Mutating a minibinder against an actinomycete polyketide cyclase family protein

The target is a protein from Actinomycetes, or possibly one domain of it, in the polyketide cyclase / dehydrase and lipid transport family.

Target sequence: MAKSYASAVVAATAERVWQVVRDFNGLPGWHPAIASSVIEDNRPSAEVGCVRYLTMRDGGSVRERLTVLDDLDKSYTYEMLEGPFPVRGYLATVRVFAITETDQAFVEWYAHYDAEGADEPDLDKTFSAGVFATGLTGLSRSMNG

The starting binder has 74 residues: MKRFDRWFIFGFIIAAFVYDGELTEEKREELREEMSDYLDEEELDEFLDALEENIDGWEEVLKKWKEKYEKRRQ

Predicted structure:
């Protein structure tokens, strides 16, 4: 069992940030490495159980199912159904917190998964830096121009 | 050879680093460190210069150097 994690402070309110990230189909609008997203079977993008089909800018594709959407806690959880990564049981969460002192947002993005031990260091760098930190940088920049 | 190809990582990192339409010196040196196991010093200089010259086409620049790397290993 492995875990990958990144977090960032975003200079926008938690409410504004949540309205952006809660759109499960909206990832290409802020994540710089994602070229496109479509929700399979024409389902609503906020419906738990829907699947997003992502195309990465480097040409890979990933299918992910929304398993939890919690507007009160400003979090969503999803699982990877198919992708180019040698993982099993991949379950990821995006979570947004209000920083009451500054009225800014603290955003976490993390995943748990099983992988071969020899692959874990490269997978951790891929997910933590390549996917999560990169995405949070893009989110922060999209909120602030 | 590792089972996982780190060239996926480079794509994600580059996308974040060039988001503002430029590659800063700090980010250029971070990329050099990340890719140092894959490209030698001369190749890194050429790659990073190519990125700076073609920020909007970074995907094609990365693809070109990945193909050079893969051919060299054959």
């Amino acid at each position: 069992m492995a875990k990958s994690y990144a977090s960032a402070v975003v200079a926008a309110t938690a409410e504004r940030v949540w309205q952006v990230v809660r759109d499960f189909n909206g990832l290409p609008g802020w994540h710089p490495a994602i070229a496109s997203s479509v929700i399979e079977d024409n389902r609503p993008s906020a419906e738990v159980g829907c699947v997003r089909y992502l195309t990465m800018r480097d040409g890979g594709s990933v299918r992910e199912r929304l398993t939890v959407l919690d507007d009160l806690d400003k979090s969503y959880t999803y699982e990877m159904l198919e992708g180019p990564f040698p993982v099993r049981g991949y379950l990821a969460t995006v979570r947004v917190f209000a920083i009451t002192e500054t009225d800014q947002a603290f955003v976490e993005w993390y995943a748990h998964y099983d992988a071969e031990g020899a692959d874990e260091p490269d997978l951790d760098k891929t997910f933590s830096a390549g996917v999560f930190a990169t995405g949070l940088t893009g989110l922060s920049r999209s909120m602030n121009g | 050879m590792k089972r996982f190809d780190r060239w996926f990582i480079f794509g994600f990192i580059i996308a974040a680093f060039v988001y503002d339409g430029e590659l800063t010196e700090e980010k250029r040196e971070e990329l050099r460190e990340e890719m140092s196991d894959y490209l030698d010093e001369e190749e890194l200089d050429e790659f990073l210069d190519a990125l700076e010259e073609n920020i909007d086409g970074w995907e094609e620049v990365l693809k070109k150097w990945k193909e050079k790397y893969e051919k060299r290993r054959q």

The target's site combines a helical stretch from Ala118 to Arg141, the strand residue Met56, and loops carrying His31 to Ala33, Arg57, Asp58 and Pro84 to Pro86. All structures and binding effects here come from computation, not from measurement. The starting binder, which is the first running best, has no reliably modelled position on the target. Mutations always refer to the binder.

What does Arg6Lys+Ala16Gly do in the binder's first helix?

Result: The mutant ranks about level with the start and is set aside. Neither design settles into a dependable pose, so there are no contacts to interpret.

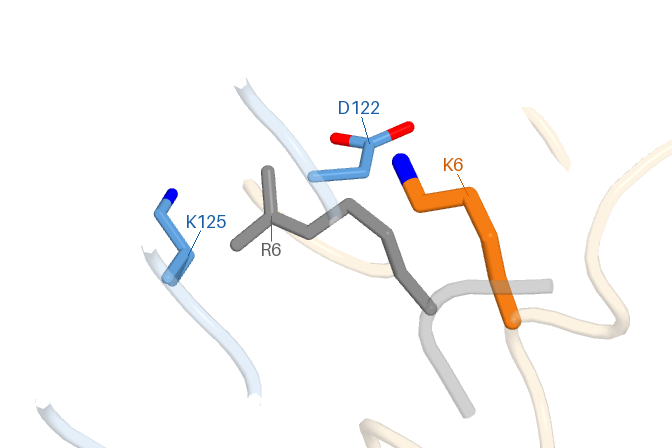
Arg6Lys near target Asp122 and Lys125, with the old side chain gray, the new one orange and target residues blue. Here and below, any dashes link polar atoms that lie close in one sampled model; the description keeps to bonds found in a majority of the models.

How does Phe8Leu, also in helix 1, fare?

Result: The ranking is essentially unchanged. Leu8 is modelled against target Pro84 and Phe85, a reasonable hydrophobic match, but the start remains the running best.

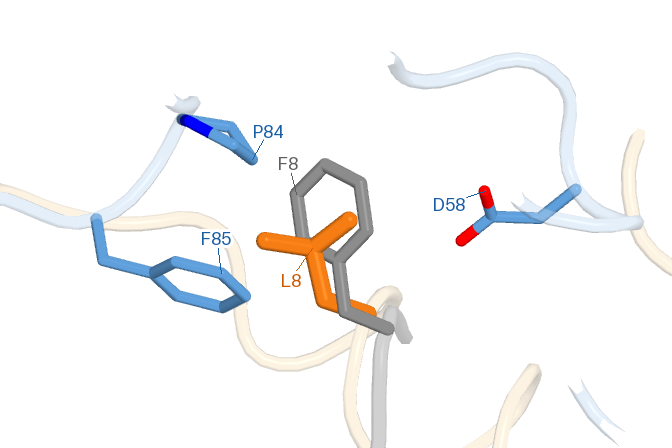
Phe8Leu with target Asp58, Pro84 and Phe85.

What about Tyr19Leu, in the loop after that helix?

Result: Predicted binding stays about the same. Leu19 rests on target Pro32 and Arg141, but the mutant is not kept.

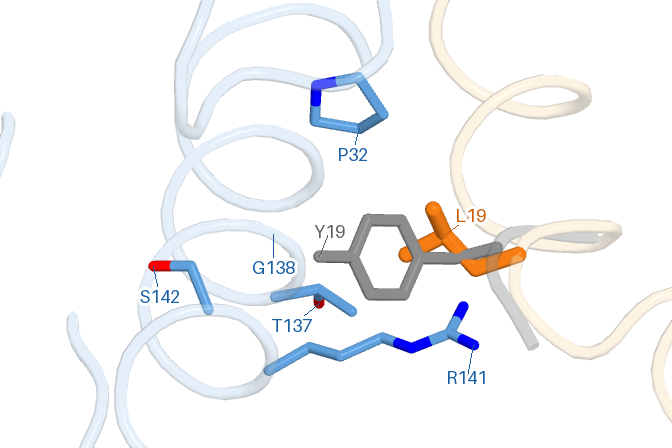
Tyr19Leu with target Pro32, Thr137 and Arg141.

What happens with Lys2Ser+Tyr19Leu+Glu59Pro?

Result: This mutant ranks better and becomes the running best. Leu19 touches target Pro32, Thr137 and Arg141, with a backbone hydrogen bond to Arg141. Pro59, in helix 4, meets target Arg57, while Ser2 grazes Pro86 and Asp119. Since Tyr19Leu alone made no difference, the gain probably needs at least one of its companions.

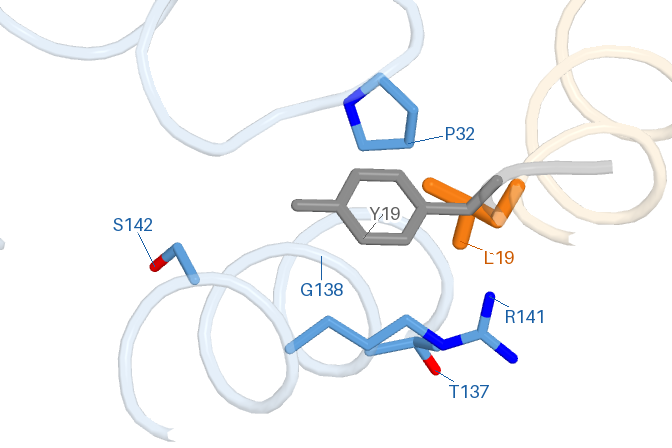
Tyr19Leu beside target Pro32, Thr137, Gly138 and Arg141.

How does helix 1 respond to Ile9Tyr+Gly11Tyr?

Result: The modelled interaction gets much stronger, and both mutations are carried forward. Ile9 reached only target Thr126, whereas Tyr9 lies across Lys125, Thr126, Ala129 and Gly130. Gly11 hardly met target Asp58, but Tyr11 covers Ala33, Met56, Arg57 and Asp58 and hydrogen-bonds to the backbone of Ala33 and Arg57. Binder Phe12 also gains a backbone hydrogen bond to target Thr134. The rings seem to fill unused surface, though their shares of the gain cannot be separated.

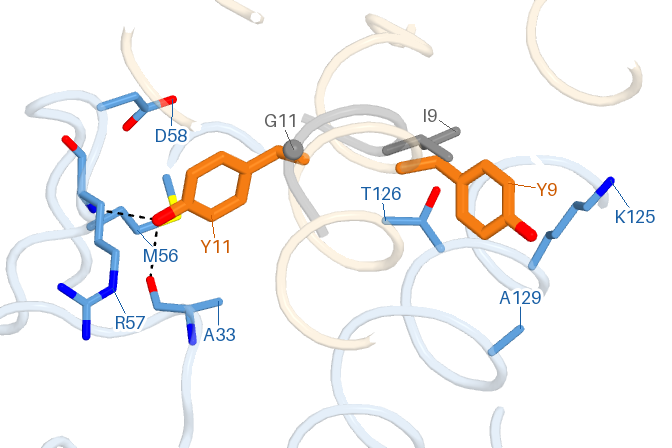
Gly11Tyr and Ile9Tyr with target Ala33, Met56, Arg57, Asp58, Lys125, Thr126 and Ala129.

Where does Tyr9Ala+Ile13Phe+Leu19Tyr leave the design?

Result: It ranks far worse and is dropped. Ala9 retains only target Thr126, although Phe13 now reaches Lys125, Thr126 and Gly130. Tyr19 trades target Thr137 for Gly138. Binder Phe8 loses target Met56 and Phe85, and Phe12 loses His31, suggesting that the helix sits less well.

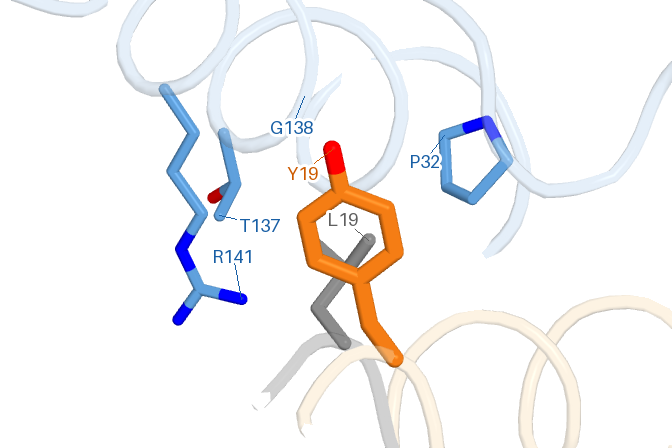
Leu19Tyr with target Pro32, Thr137, Gly138 and Arg141.

What is the effect of Tyr69Trp in helix 4?

Result: The mutant is expected to be a weaker binder and is not kept. Neither residue touches the target steadily, so contacts do not explain the loss.

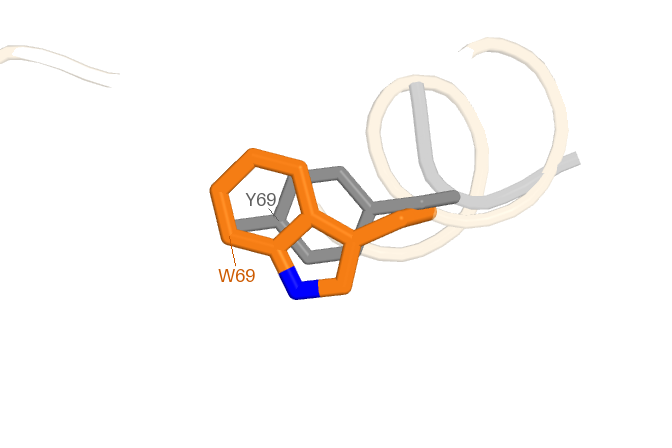
Tyr69Trp, with no target residue close enough to draw.

What follows from Tyr11Ile+Trp58Phe?

Result: The modelled interaction gets much weaker, so the running best stands. Ile11 touches only target Asp58, giving up the tyrosine's hydrogen bonds and most of its packing. Binder Phe58 sits somewhat more fully on target Arg57 than the tryptophan did. The shorter, nonpolar side chain at 11 is the likelier cause.

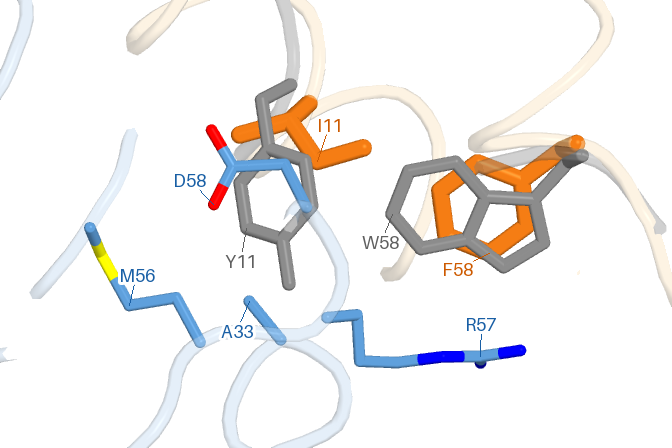
Tyr11Ile and Trp58Phe with target Ala33, Met56, Arg57 and Asp58.

How does Phe4Glu+Phe12Thr compare?

Result: It ranks far worse and is discarded. Phe4 lay on target Pro86, Asp122, Leu123 and Thr126, while Glu4 finds no lasting partner. Thr12 keeps target Ala33 and Gly130, hydrogen-bonding to the latter's backbone, but loses His31, Met56, Val131 and the bond to Thr134. Replacing both rings with polar groups probably sacrifices too much buried surface.

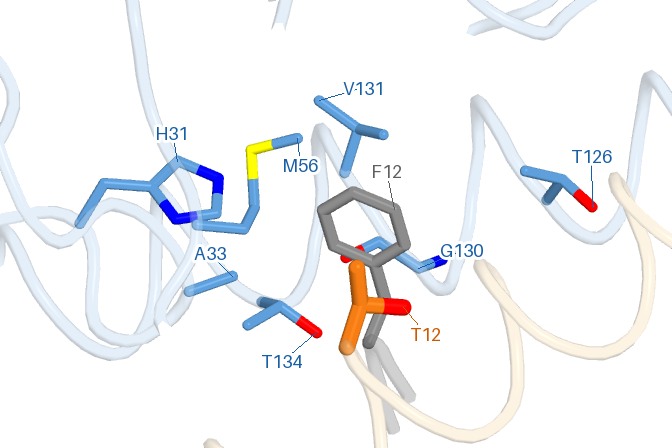
Phe12Thr with target His31, Ala33, Met56, Gly130, Val131 and Thr134.

And Phe8Lys+Phe12Leu?

Result: The ranking hardly moves, and the running best stays. Lys8 preserves packing on target Met56, Pro84 and Phe85, as its long hydrocarbon stem allows, and adds a salt bridge to Asp58. Leu12 keeps target Gly130, Val131 and the Thr134 backbone bond but loses His31, Ala33 and Met56. A gain at 8 may offset a loss at 12.

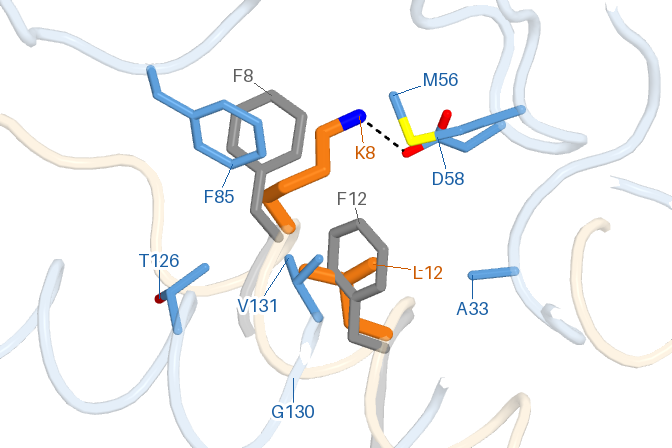
Phe12Leu and Phe8Lys with target Ala33, Met56, Asp58, Phe85, Gly130 and Val131.

What does Tyr11Glu+Ala16Ser bring?

Result: This is expected to be a much weaker binder and is left behind. Glu11 hydrogen-bonds to the backbone of target Arg57 and Asp58, but it loses most of the ring's packing and puts a negative charge beside Asp58. Ser16 touches target Thr134 just as alanine did, which points toward position 11 as the cause.

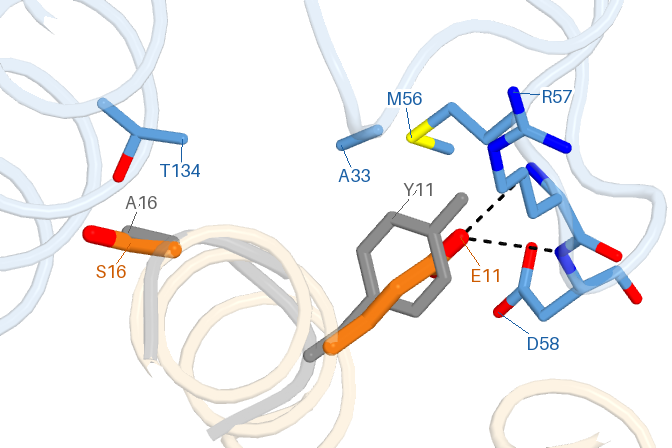
Tyr11Glu and Ala16Ser with target Ala33, Met56, Arg57, Asp58 and Thr134.

What happens with Asp5Ile, early in helix 1?

Result: The mutant ranks better and is the new running best. Asp5 had no stable contact, whereas Ile5 nestles against target Pro86, Asp119, Asp122 and Leu123. Binder Phe4 gives up target Asp122, Leu123 and Thr126 in the process. Isoleucine plausibly suits the proline and leucine, and it removes a negative charge near the target's aspartates.

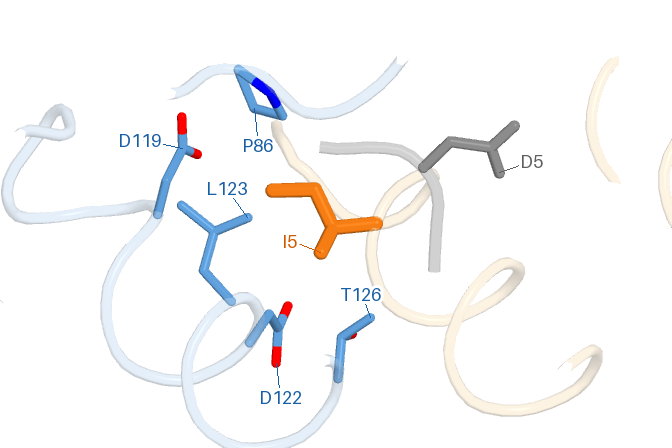
Asp5Ile with target Pro86, Asp119, Asp122 and Leu123.

How does Phe8Leu+Ala50Glu fare on this background?

Result: Predicted binding holds about steady, and the mutant is not adopted. Leu8 meets target Pro84 and Phe85 as phenylalanine did, and position 50, in helix 3, stays off the interface. A salt bridge forms between binder Glu34 and target Lys125 without evident benefit.

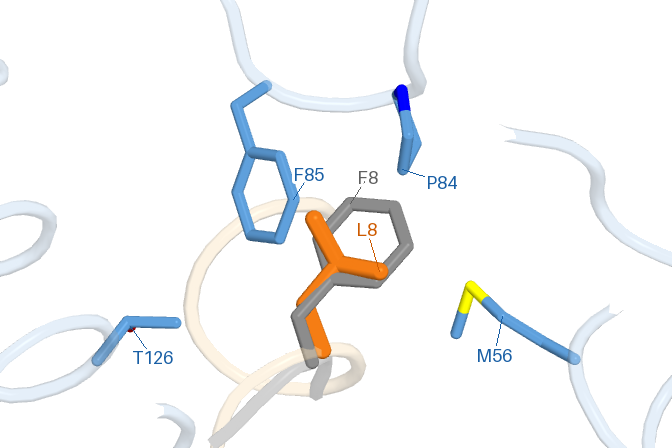
Phe8Leu with target Met56, Pro84, Phe85 and Thr126.

What comes of Ile5Thr+Tyr11Phe+Ile13Glu?

Result: The modelled interaction gets far weaker, leaving the running best in place. Thr5 loses the isoleucine's packing. Phe11 covers the same target residues as tyrosine, but without a hydroxyl it cannot bond to the backbone of Ala33 and Arg57. Position 13 is marginal before and after, so the losses at 5 and 11 look more important.

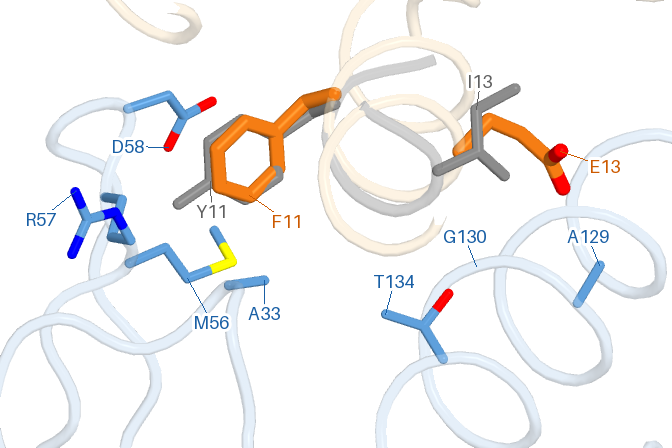
Tyr11Phe and Ile13Glu with target Ala33, Met56, Arg57, Asp58, Gly130 and Thr134.

What about Tyr11Phe+Glu34Gln+Tyr38Asn?

Result: It ranks much worse and is dropped. Phe11 again packs without hydrogen bonds. Gln34, in helix 2, gains a hydrogen bond to target Lys125, while Asn38, in a loop, loses a faint contact with Asp122. Both mutants containing Tyr11Phe fall sharply, which implicates the hydroxyl, although neither isolates it.

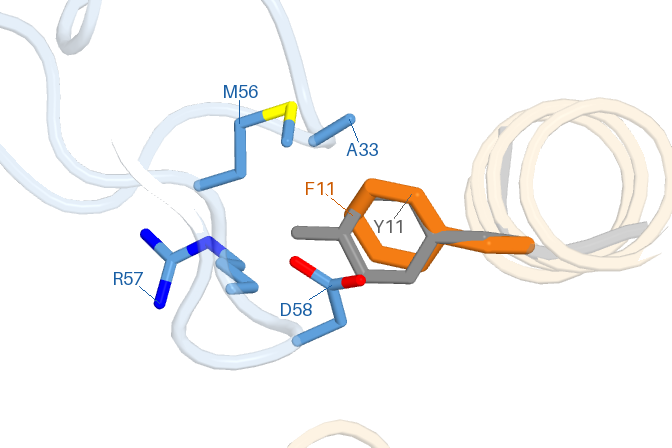
Tyr11Phe with target Ala33, Met56, Arg57 and Asp58.

How does the design take Tyr9Phe+Phe12Leu?

Result: A weaker binder is expected, so neither mutation is kept. Phe9 preserves the tyrosine's contacts. Leu12 holds target Gly130 and Val131 but loses His31, Ala33, Met56, Phe85 and the backbone bond to Thr134. Position 12 is the likelier source, perhaps because Lys8 is not present to compensate this time.

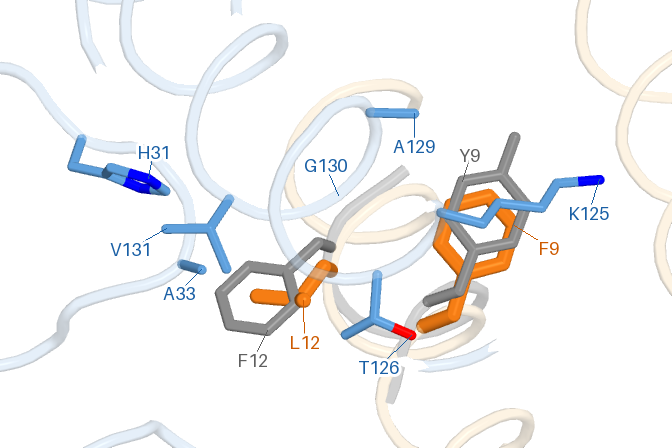
Phe12Leu and Tyr9Phe with target His31, Ala33, Lys125, Thr126, Gly130 and Val131.

What does Met1Ser+Arg6Lys do at the N-terminal end?

Result: The mutant ranks better and takes over as the running best. Ser1 touches target Ala118, as methionine did. Arg6 formed a salt bridge with target Asp122 and leaned on Lys125, while Lys6 simply packs on Asp122. Binder Glu34 gains a salt bridge to Lys125, but that also appeared in mutants that did not improve, so the contacts offer no clear explanation.

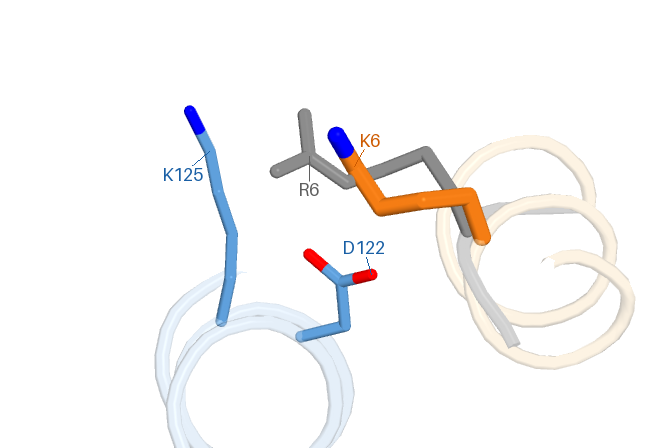
Arg6Lys with target Asp122 and Lys125.

What is the outcome of Tyr11Glu+Phe12Lys?

Result: It ranks far worse and is discarded. The binder no longer has a trustworthy pose. Charged side chains replace rings that spanned the target's loops and helix, probably removing the core of the interface.

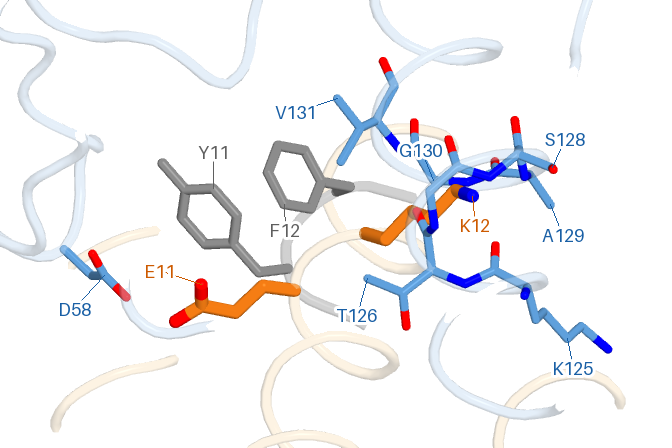
Phe12Lys and Tyr11Glu laid onto the earlier design's pose, with target Asp58 and Lys125 to Val131.

How does Ser2Asn+Leu19Asp compare?

Result: The modelled interaction is about as strong as before, and the running best is retained. Asn2 keeps the backbone hydrogen bond to target Asp119 but loses the serine's side-chain bond. Asp19 still touches target Pro32 and replaces its packing and backbone bond at Arg141 with a salt bridge. Small gains and losses elsewhere may cancel out.

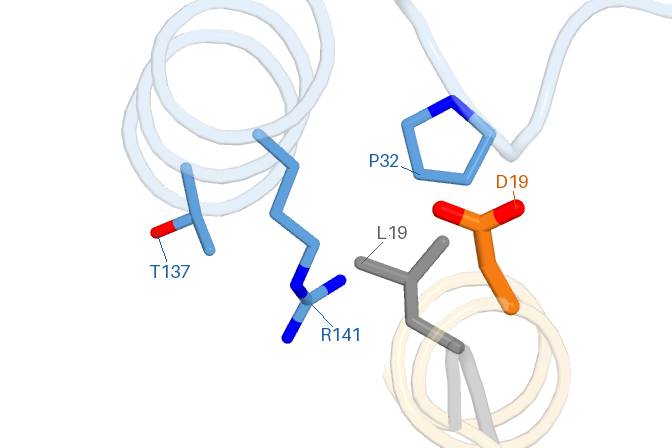
Leu19Asp with target Pro32, Thr137 and Arg141.

The best design overall carries Met1Ser+Lys2Ser+Asp5Ile+Arg6Lys+Ile9Tyr+Gly11Tyr+Tyr19Leu+Glu59Pro. It ranks far better than the start and has a confidently predicted interface.

Final sequence: SSRFIKWFYFYFIIAAFVLDGELTEEKREELREEMSDYLDEEELDEFLDALEENIDGWPEVLKKWKEKYEKRRQ

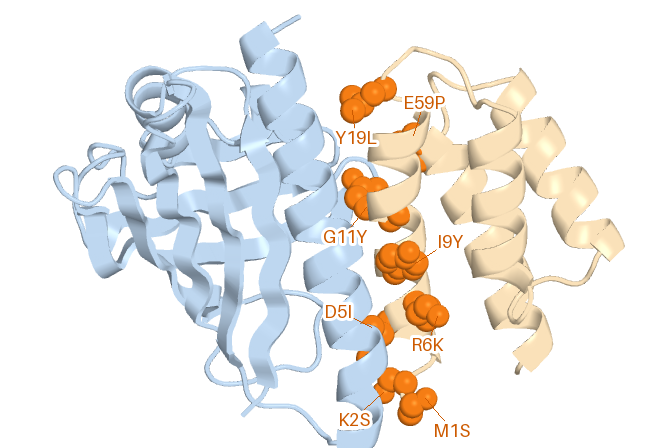
The final complex, with the target pale blue, the binder pale orange and side chains that differ from the start as orange spheres.

What does this target want from a binder?

The predictions favor an interface carried by helix 1. Binder position 11 appears to need tyrosine, with a ring to cover target Ala33 and Met56 to Asp58 and a hydroxyl to bond to the backbone there. They also favor phenylalanine at 12, reaching from target His31 and Met56 to Gly130 and Val131, an aromatic ring at 9 over target Lys125 to Gly130, and a hydrophobic residue such as isoleucine at 5, against target Pro86 and Leu123.

Other positions look more forgiving. Binder position 8 accepts phenylalanine, leucine or, alongside Leu12, lysine against target Pro84 and Phe85. At 19, leucine or aspartate can partner target Arg141. Around the edge, the best design pairs its Ser2 with target Asp119, Asp20 with Arg141 and Glu34 with Lys125, though added salt bridges do not reliably improve the ranking.

The predictions argue against removing the hydroxyl at 11, placing an acid there beside target Asp58, shrinking the ring at 9, or putting polar residues at 4, 5 or 12. Most of these cautions come from combined mutations, so they remain inferences.